# Mutating a nanobody against an XRE family transcriptional regulator

The target, an XRE family transcriptional regulator from Beijerinckiaceae: MTAEQLRAARAMLRMEQSALAAASGVSVETVKRLERMQGHLSETRVATIKALRDALEAAGVEFLGENGGGVGVRLKVRSEAVADLTRRIEALQADMTPEPSNEKPSPRKAMKQLRRARDQNELTDLKNRRATSRREASK

The starting nanobody, numbered sequentially rather than by an antibody scheme: DVQLQESGGGLVQAGGSLRLSCAASGSISRFVIMGWWRQAPGKEREFVARIIDSDDILLADSVKGRFTISIDSAENTLALQMNRLKPEDTAVYYCFAARRRIYWGQGTQVTVSS

Backbone model:
Amino acid sequence: MTAEQLRAARAMLRMEQSALAAASGVSVETVKRLERMQGHLSETRVATIKALRDALEAAGVEFLGENGGGVGVRLKVRSEAVADLTRRIEALQADMTPEPSNEKPSPRKAMKQLRRARDQNELTDLKNRRATSRREASK
Amino acid sequence: DVQLQESGGGLVQAGGSLRLSCAASGSISRFVIMGWWRQAPGKEREFVARIIDSDDILLADSVKGRFTISIDSAENTLALQMNRLKPEDTAVYYCFAARRRIYWGQGTQVTVSS
Repeated sequence: MTAEQLRAARAMLRMEQSALAAASGVSVETVKRLERMQGHLSETRVATIKALRDALEAAGVEFLGENGGGVGVRLKVRSEAVADLTRRIEALQADMTPEPSNEKPSPRKAMKQLRRARDQNELTDLKNRRATSRREASK
Repeated sequence: DVQLQESGGGLVQAGGSLRLSCAASGSISRFVIMGWWRQAPGKEREFVARIIDSDDILLADSVKGRFTISIDSAENTLALQMNRLKPEDTAVYYCFAARRRIYWGQGTQVTVSS
């Protein structure tokens, strides 16, 4: 990652340096120092670079040049499908029955286990569909 | 205009547990990134944990395996479950929320006695 990519990614998100620092677990002074640099951030710890990159990618940018293309950044396209799937995932997580423990075997326990298994499968499906939609939106 | 309010702090013995909550004015879903920093007496603020999109979690190495971060959309809160607390976890804990700007809570005191 280059200092130019770091500056461009944050600018594209219209994100303040303090917000990026908080999200990355690095100091604001570190973000400011790295953004005053030029070219590849080769003397910066790999963990610091990964933390900044992960936060920016999760916030909606994609870094270019890792597969032989030109160096740059672009915005991921968030779709209505991704927003809808996120809402559905959050609703399901809030509604999921806790796994019973220390409860004796019973028809009621068996029904709770079946509902939990169904909910876990649905959660996995929704997350996979969201990941697919995120990849499709980035094309 | 965004207000964050922490709760759940207090005094606990070493080895104990606390659950911190952070409530936001308006819908918590408008924030992409939420998390916690802490400040011990005489020290600078230290990163604790953050969550992105309700499922991308980063924890500081010092709290991995002991702390869990989550979003409860139904209660419109961010939570930090703190287990196996140590005296070095004593600090004021601040929640934050971000999309473009960062917003901070007022802080809640956590004190872990030996």

Every structure and outcome here is a computed prediction, not a measurement.

Trial 1. The binder received R50S/I52L/S54K/R100I. In CDR2, Arg50 had hydrogen-bonded to the backbone of target Ala23, Ile52 had rested on target Ala58, and Ser54 had hydrogen-bonded to target Glu90. In CDR3, Arg100 had lain against target Arg14 and paired backbones with target Glu16. For this binder, the set was predicted to hinder binding severely. No reliable pose emerged, and no single mutation could be blamed.

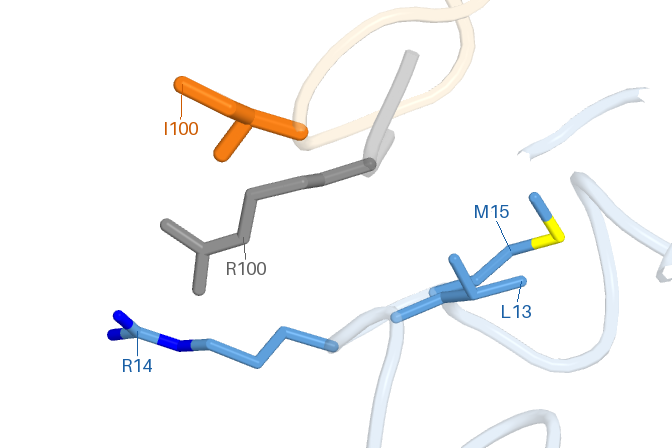
R100I beside target Leu13, Arg14 and Met15, with the old side chain gray, the new one orange and the target blue. Here and below, any dashes link polar atoms that lie close in one sampled model; the discussion ignores those that don't recur across predictions.

Trial 2. S29D altered a CDR1 serine that had no persistent contact with the target. With S29D, the modelled association seemed to improve, and the variant became the incumbent. Asp29 only grazed target Glu90, another acid, so its contacts did not explain the gain.

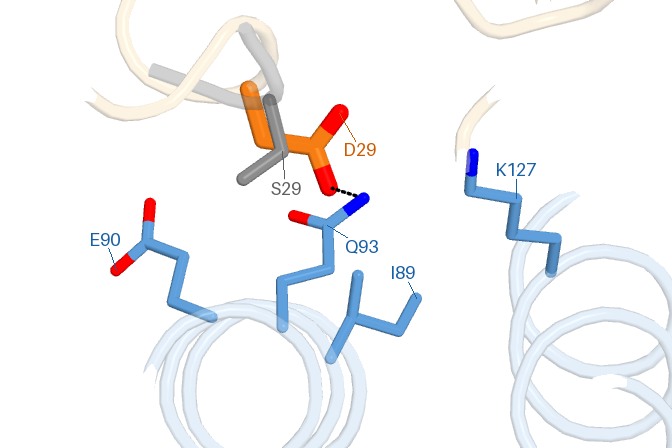
S29D with target Ile89, Glu90, Gln93 and Lys127.

Trial 3. I52V/F96L/R99E/R101K changed the binder's contact with target Ala58 and three CDR3 residues. Phe96 had covered target Ala22 and Ala23, Arg99 had brushed target Met15, and Arg101 had formed a salt bridge with target Glu16. The combination was a large predicted loss for binding. The complex could not be modelled with confidence; two smaller hydrophobic side chains and a charge reversal may each have contributed.

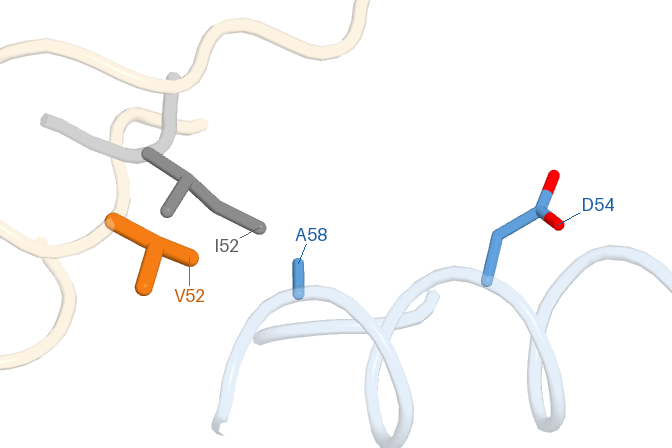
I52V near target Asp54 and Ala58.

Trial 4. F96L alone replaced the binder's ring over target Ala22 and Ala23. The variant's predicted affinity decreased relative to the incumbent. Leu96 reached only Ala22, and as the pose shifted, binder Trp37 lost its hydrogen bond to that alanine's backbone. A new salt bridge from binder Asp29 to target Lys127 did not compensate. Exposed alanines offer a shallow surface, which a broad ring probably covered better.

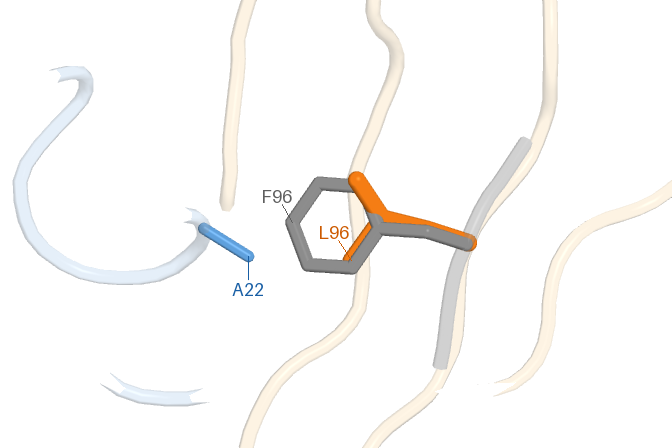
F96L beside target Ala22.

Trial 5. R101P put proline in place of the CDR3 arginine that leaned on target Glu16 and paired with its charge. When this mutation was made, predicted binding went down sharply. Pro101 scarcely reached Glu16, and the binder moved, losing CDR1 contacts with target Ala55 and Ala58. Proline cannot donate a hydrogen bond and constrains the backbone, and either property may have mattered.

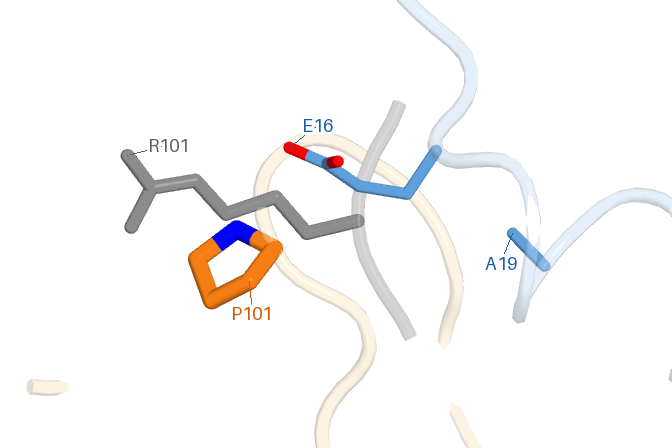
R101P with target Glu16 and Ala19.

Trial 6. R50K exchanged the CDR2 arginine bonded to the backbone of target Ala23 for another cation. Modelled against the target, the variant showed a large loss in affinity. It had no credible pose. Positive charge alone was apparently insufficient, and the site probably needed the reach and multiple hydrogen-bond donors of arginine's guanidinium group.

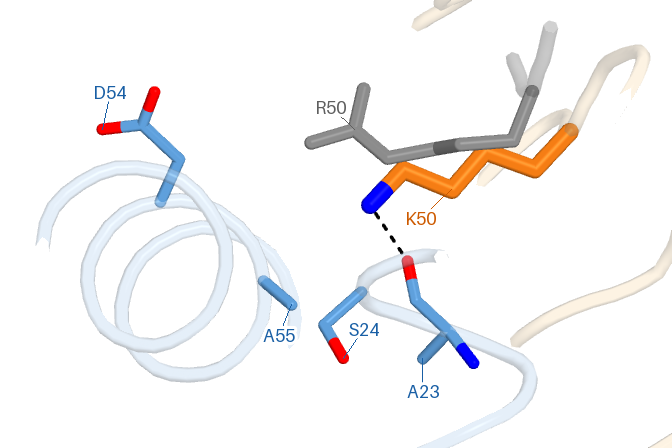
R50K among target Ala23, Ser24, Asp54 and Ala55.

Trial 7. S27N/I52P/F96L/R100N combined a change at the binder's uninvolved Ser27 with changes at Ile52, Phe96 and Arg100, which had touched target Ala58, Ala22 and Ala23, and Arg14 and Glu16, respectively. Together these were predicted to hinder binding greatly. No dependable complex resulted. F96L had already been unfavorable alone, and proline may also have distorted CDR2.

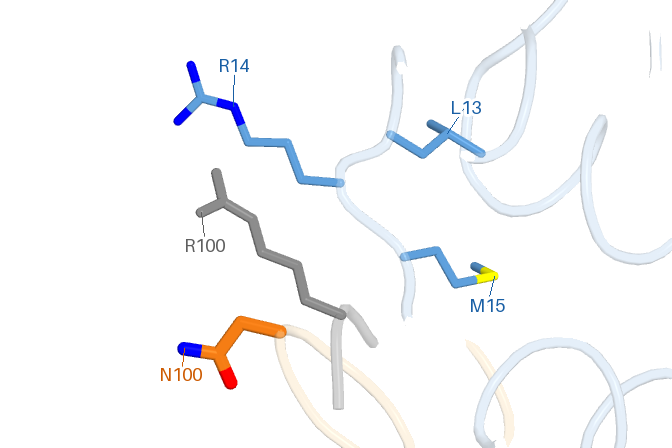
R100N near target Leu13, Arg14 and Met15.

Trial 8. The binder received D29G/R50E/L58M/R101K. Asp29 had grazed target Glu90, and Leu58 target Ser24 and Ala51, while Arg50 and Arg101 had held target Ala23 and Glu16. With these mutations, the computed association seemed to deteriorate badly. The pose was left uncertain. Glutamate cannot replace arginine as a donor to a backbone carbonyl, making R50E a plausible cause, though it was not isolated.

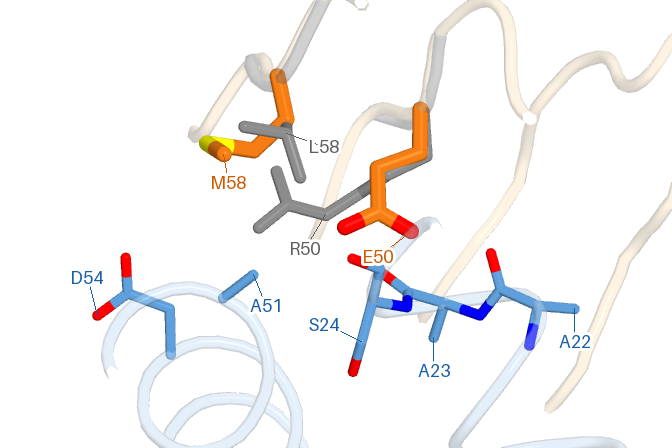
R50E and L58M with target Ala22, Ala23, Ser24, Ala51 and Asp54.

Trial 9. S27K/D29S/I52R/R99K altered the binder's free Ser27, its marginal contacts with target Glu90 and Met15 through Asp29 and Arg99, and Ile52 on target Ala58. The set amounted to a major predicted loss for binding. No convincing pose was found. It undid S29D and put a long, charged side chain at a nonpolar contact, either of which may have been costly.

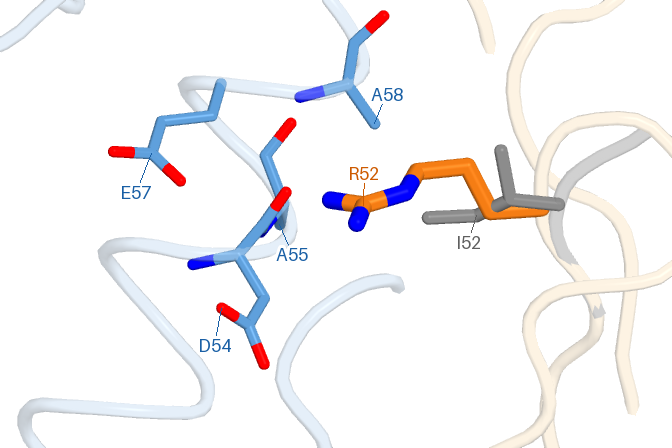
I52R near target Asp54, Ala55, Glu57 and Ala58.

Trial 10. In S27G/D29S/R50N/L58F, three of the binder's original residues had touched the target lightly or not at all, whereas Arg50 had bonded to target Ala23. Predicted affinity decreased steeply relative to the incumbent. The binder could not be placed reliably, as with every earlier variant lacking Arg50, although the other mutations may have contributed.

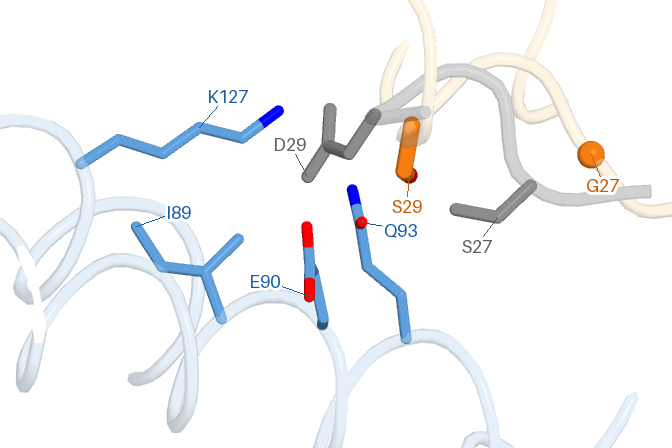
D29S and S27G with target Ile89, Glu90, Gln93 and Lys127.

Trial 11. D53K reversed the charge of a CDR2 aspartate that formed a salt bridge with target Arg134 in the incumbent. With this mutation, predicted binding stayed about level, and the incumbent was retained. The pose shifted and Lys53 found no lasting partner, suggesting that the bridge had contributed little.

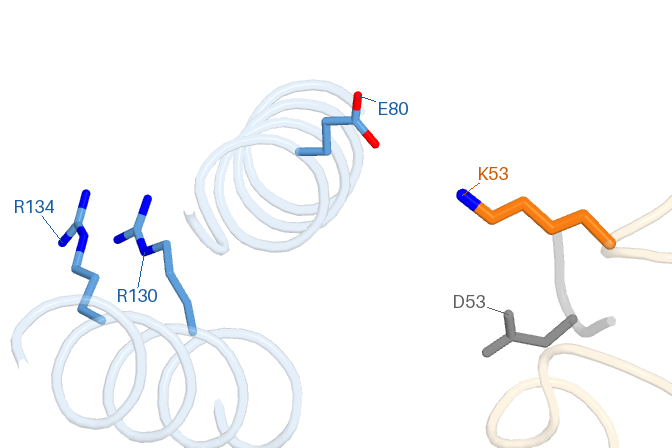
D53K with target Glu80, Arg130 and Arg134.

Trial 12. I102V removed one carbon from the CDR3 residue lying on target Ser18, Ala19 and Ala22. Modelled against the target, the variant gained affinity, and it became the incumbent. Val102 touched the same three residues in a shifted pose. The smaller side chain may have let the binder settle better on this helix, but the contacts alone did not show why.

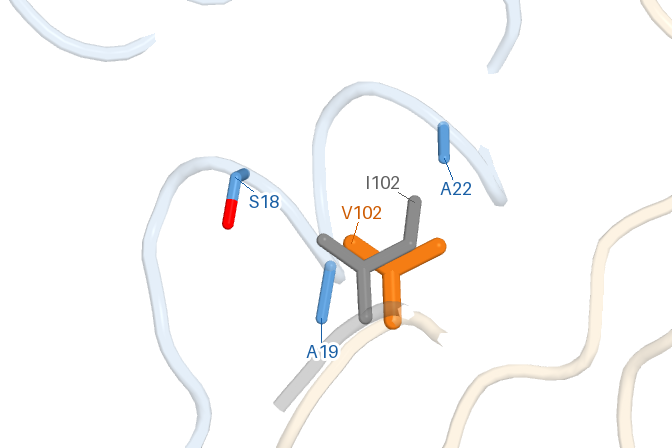
I102V against target Ser18, Ala19 and Ala22.

Trial 13. The binder received M34L/D53N/D56N/L58A. Met34 in CDR1 and, by now, Asp53 had no stable target contacts; Asp56 sat near the like charge of target Asp54, and Leu58 brushed target Ser24 and Ala51. For this binder, the set was predicted to help binding, and all four mutations were carried forward. Asn53 hydrogen-bonded to the backbone of target Ala58 and Asn56 rested on that residue, while the binder's Leu34 and Ala58 made no regular contact. In the shifted pose, binder Ile33 moved onto target Met15 and Ile52 gained target Ala55. Neutral amides probably eased repulsion and supplied a donor, but no mutation could be credited individually.

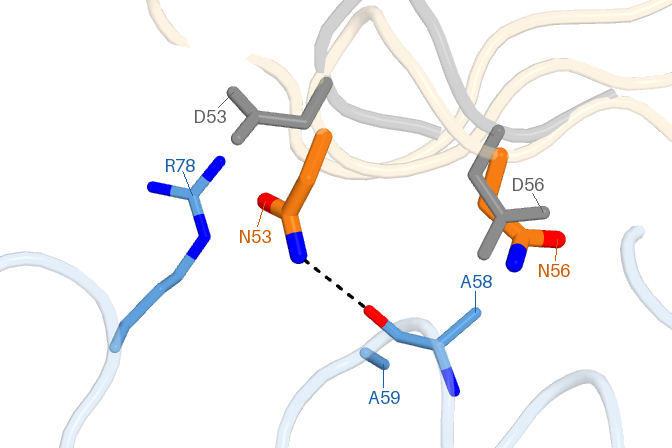
D53N and D56N with target Ala58, Ala59 and Arg78.

Trial 14. F96M substituted a flexible chain for the binder's ring on target Ala22 and Ala23. With F96M, the modelled association seemed to deteriorate. Like leucine before it, methionine kept only Ala22, and binder Arg50 also lost its packing against Ala23. Hydrophobicity without the ring's breadth appeared insufficient.

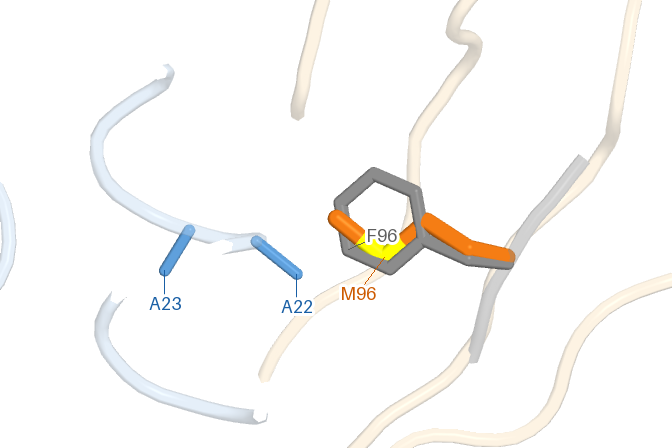
F96M beside target Ala22 and Ala23.

Trial 15. R101H replaced the binder's Arg101, still salt-bridged to target Glu16. The mutation was predicted to make little difference to binding, and the incumbent stood. His101 lay against Glu16 and hydrogen-bonded to it, while neighboring Arg100 lost its own bridge to that glutamate. Given the proline result, a polar partner for Glu16 or an unconstrained backbone seemed more important than full charge.

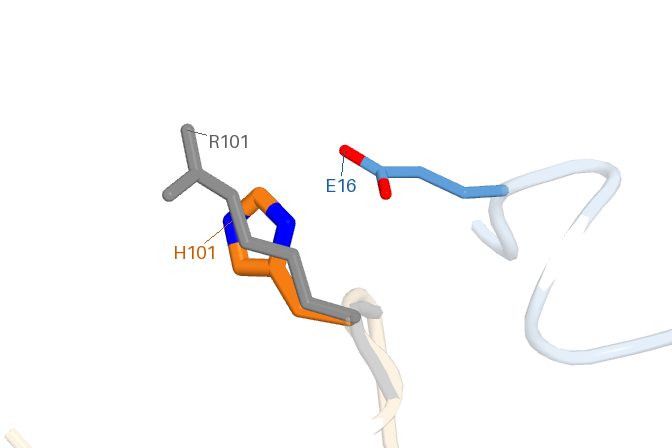
R101H beside target Glu16.

Trial 16. V32P altered a CDR1 valine that now only skimmed target Ala59. Predicted affinity roughly matched that of the incumbent, which was kept. Pro32 made no sustained contact, so this peripheral position apparently had little to lose and tolerated a rigid residue.

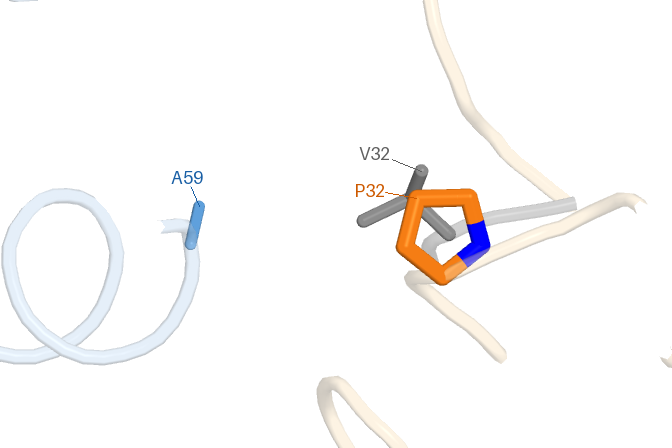
V32P near target Ala59.

Trial 17. R100N alone replaced the CDR3 arginine that now engaged target Glu16 through packing, a salt bridge and a backbone-to-backbone hydrogen bond. When this mutation was made, predicted binding stayed put, as did the incumbent. Asn100 preserved the backbone pairing, rested on target Arg14 and hydrogen-bonded to its backbone. These contacts may have offset the lost bridge.

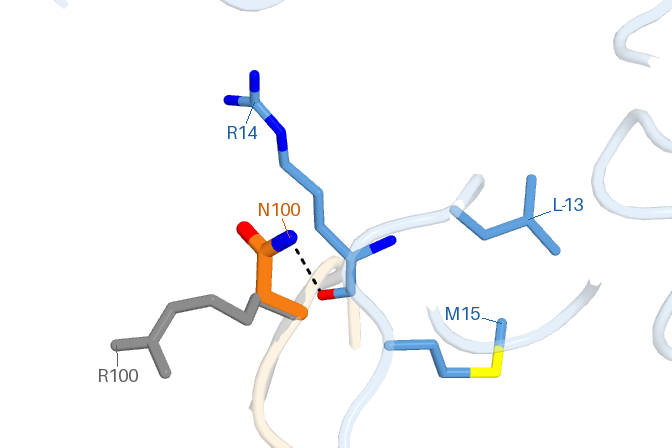
R100N with target Leu13, Arg14 and Met15.

The best design came from trial 13 and carried S29D/M34L/D53N/D56N/L58A/I102V. It had a confidently modelled interface and was predicted to bind far better than the starting nanobody.

Its sequence: DVQLQESGGGLVQAGGSLRLSCAASGSIDRFVILGWWRQAPGKEREFVARIINSDNIALADSVKGRFTISIDSAENTLALQMNRLKPEDTAVYYCFAARRRVYWGQGTQVTVSS

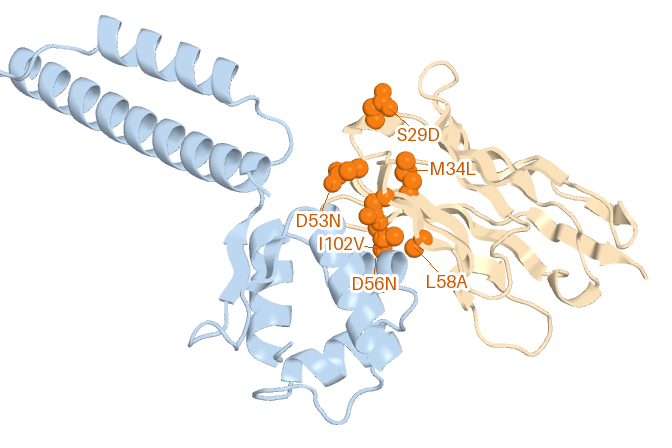
The final complex, with the target pale blue, the binder pale orange and the side chains that differ from the start as orange spheres.

The predictions favored a binder that covered the target's small residues and bonded to its backbone. Around target Ala22, Ala23 and Gly25, this meant a broad aromatic Phe96 and arginine at position 50, supported by Ile33 and the framework's Trp37, Phe47 and Trp104, which were never varied. On target Ser18 and Ala19, a compact valine at binder position 102 was preferred to isoleucine.

At the target helix bearing Ala55, Ala58 and Ala59, the favored design presented nonpolar Ile52 and neutral amides at positions 53 and 56, although none was tested alone. At target Glu16, it used backbone pairing from binder position 100 and a hydrogen-bond donor at 101, and each position tolerated a polar replacement for arginine. The predictions argued against replacing the binder's Arg50, even with lysine, against leucine or methionine at 96, against proline at 101 and, more tentatively, against an acid facing target Asp54.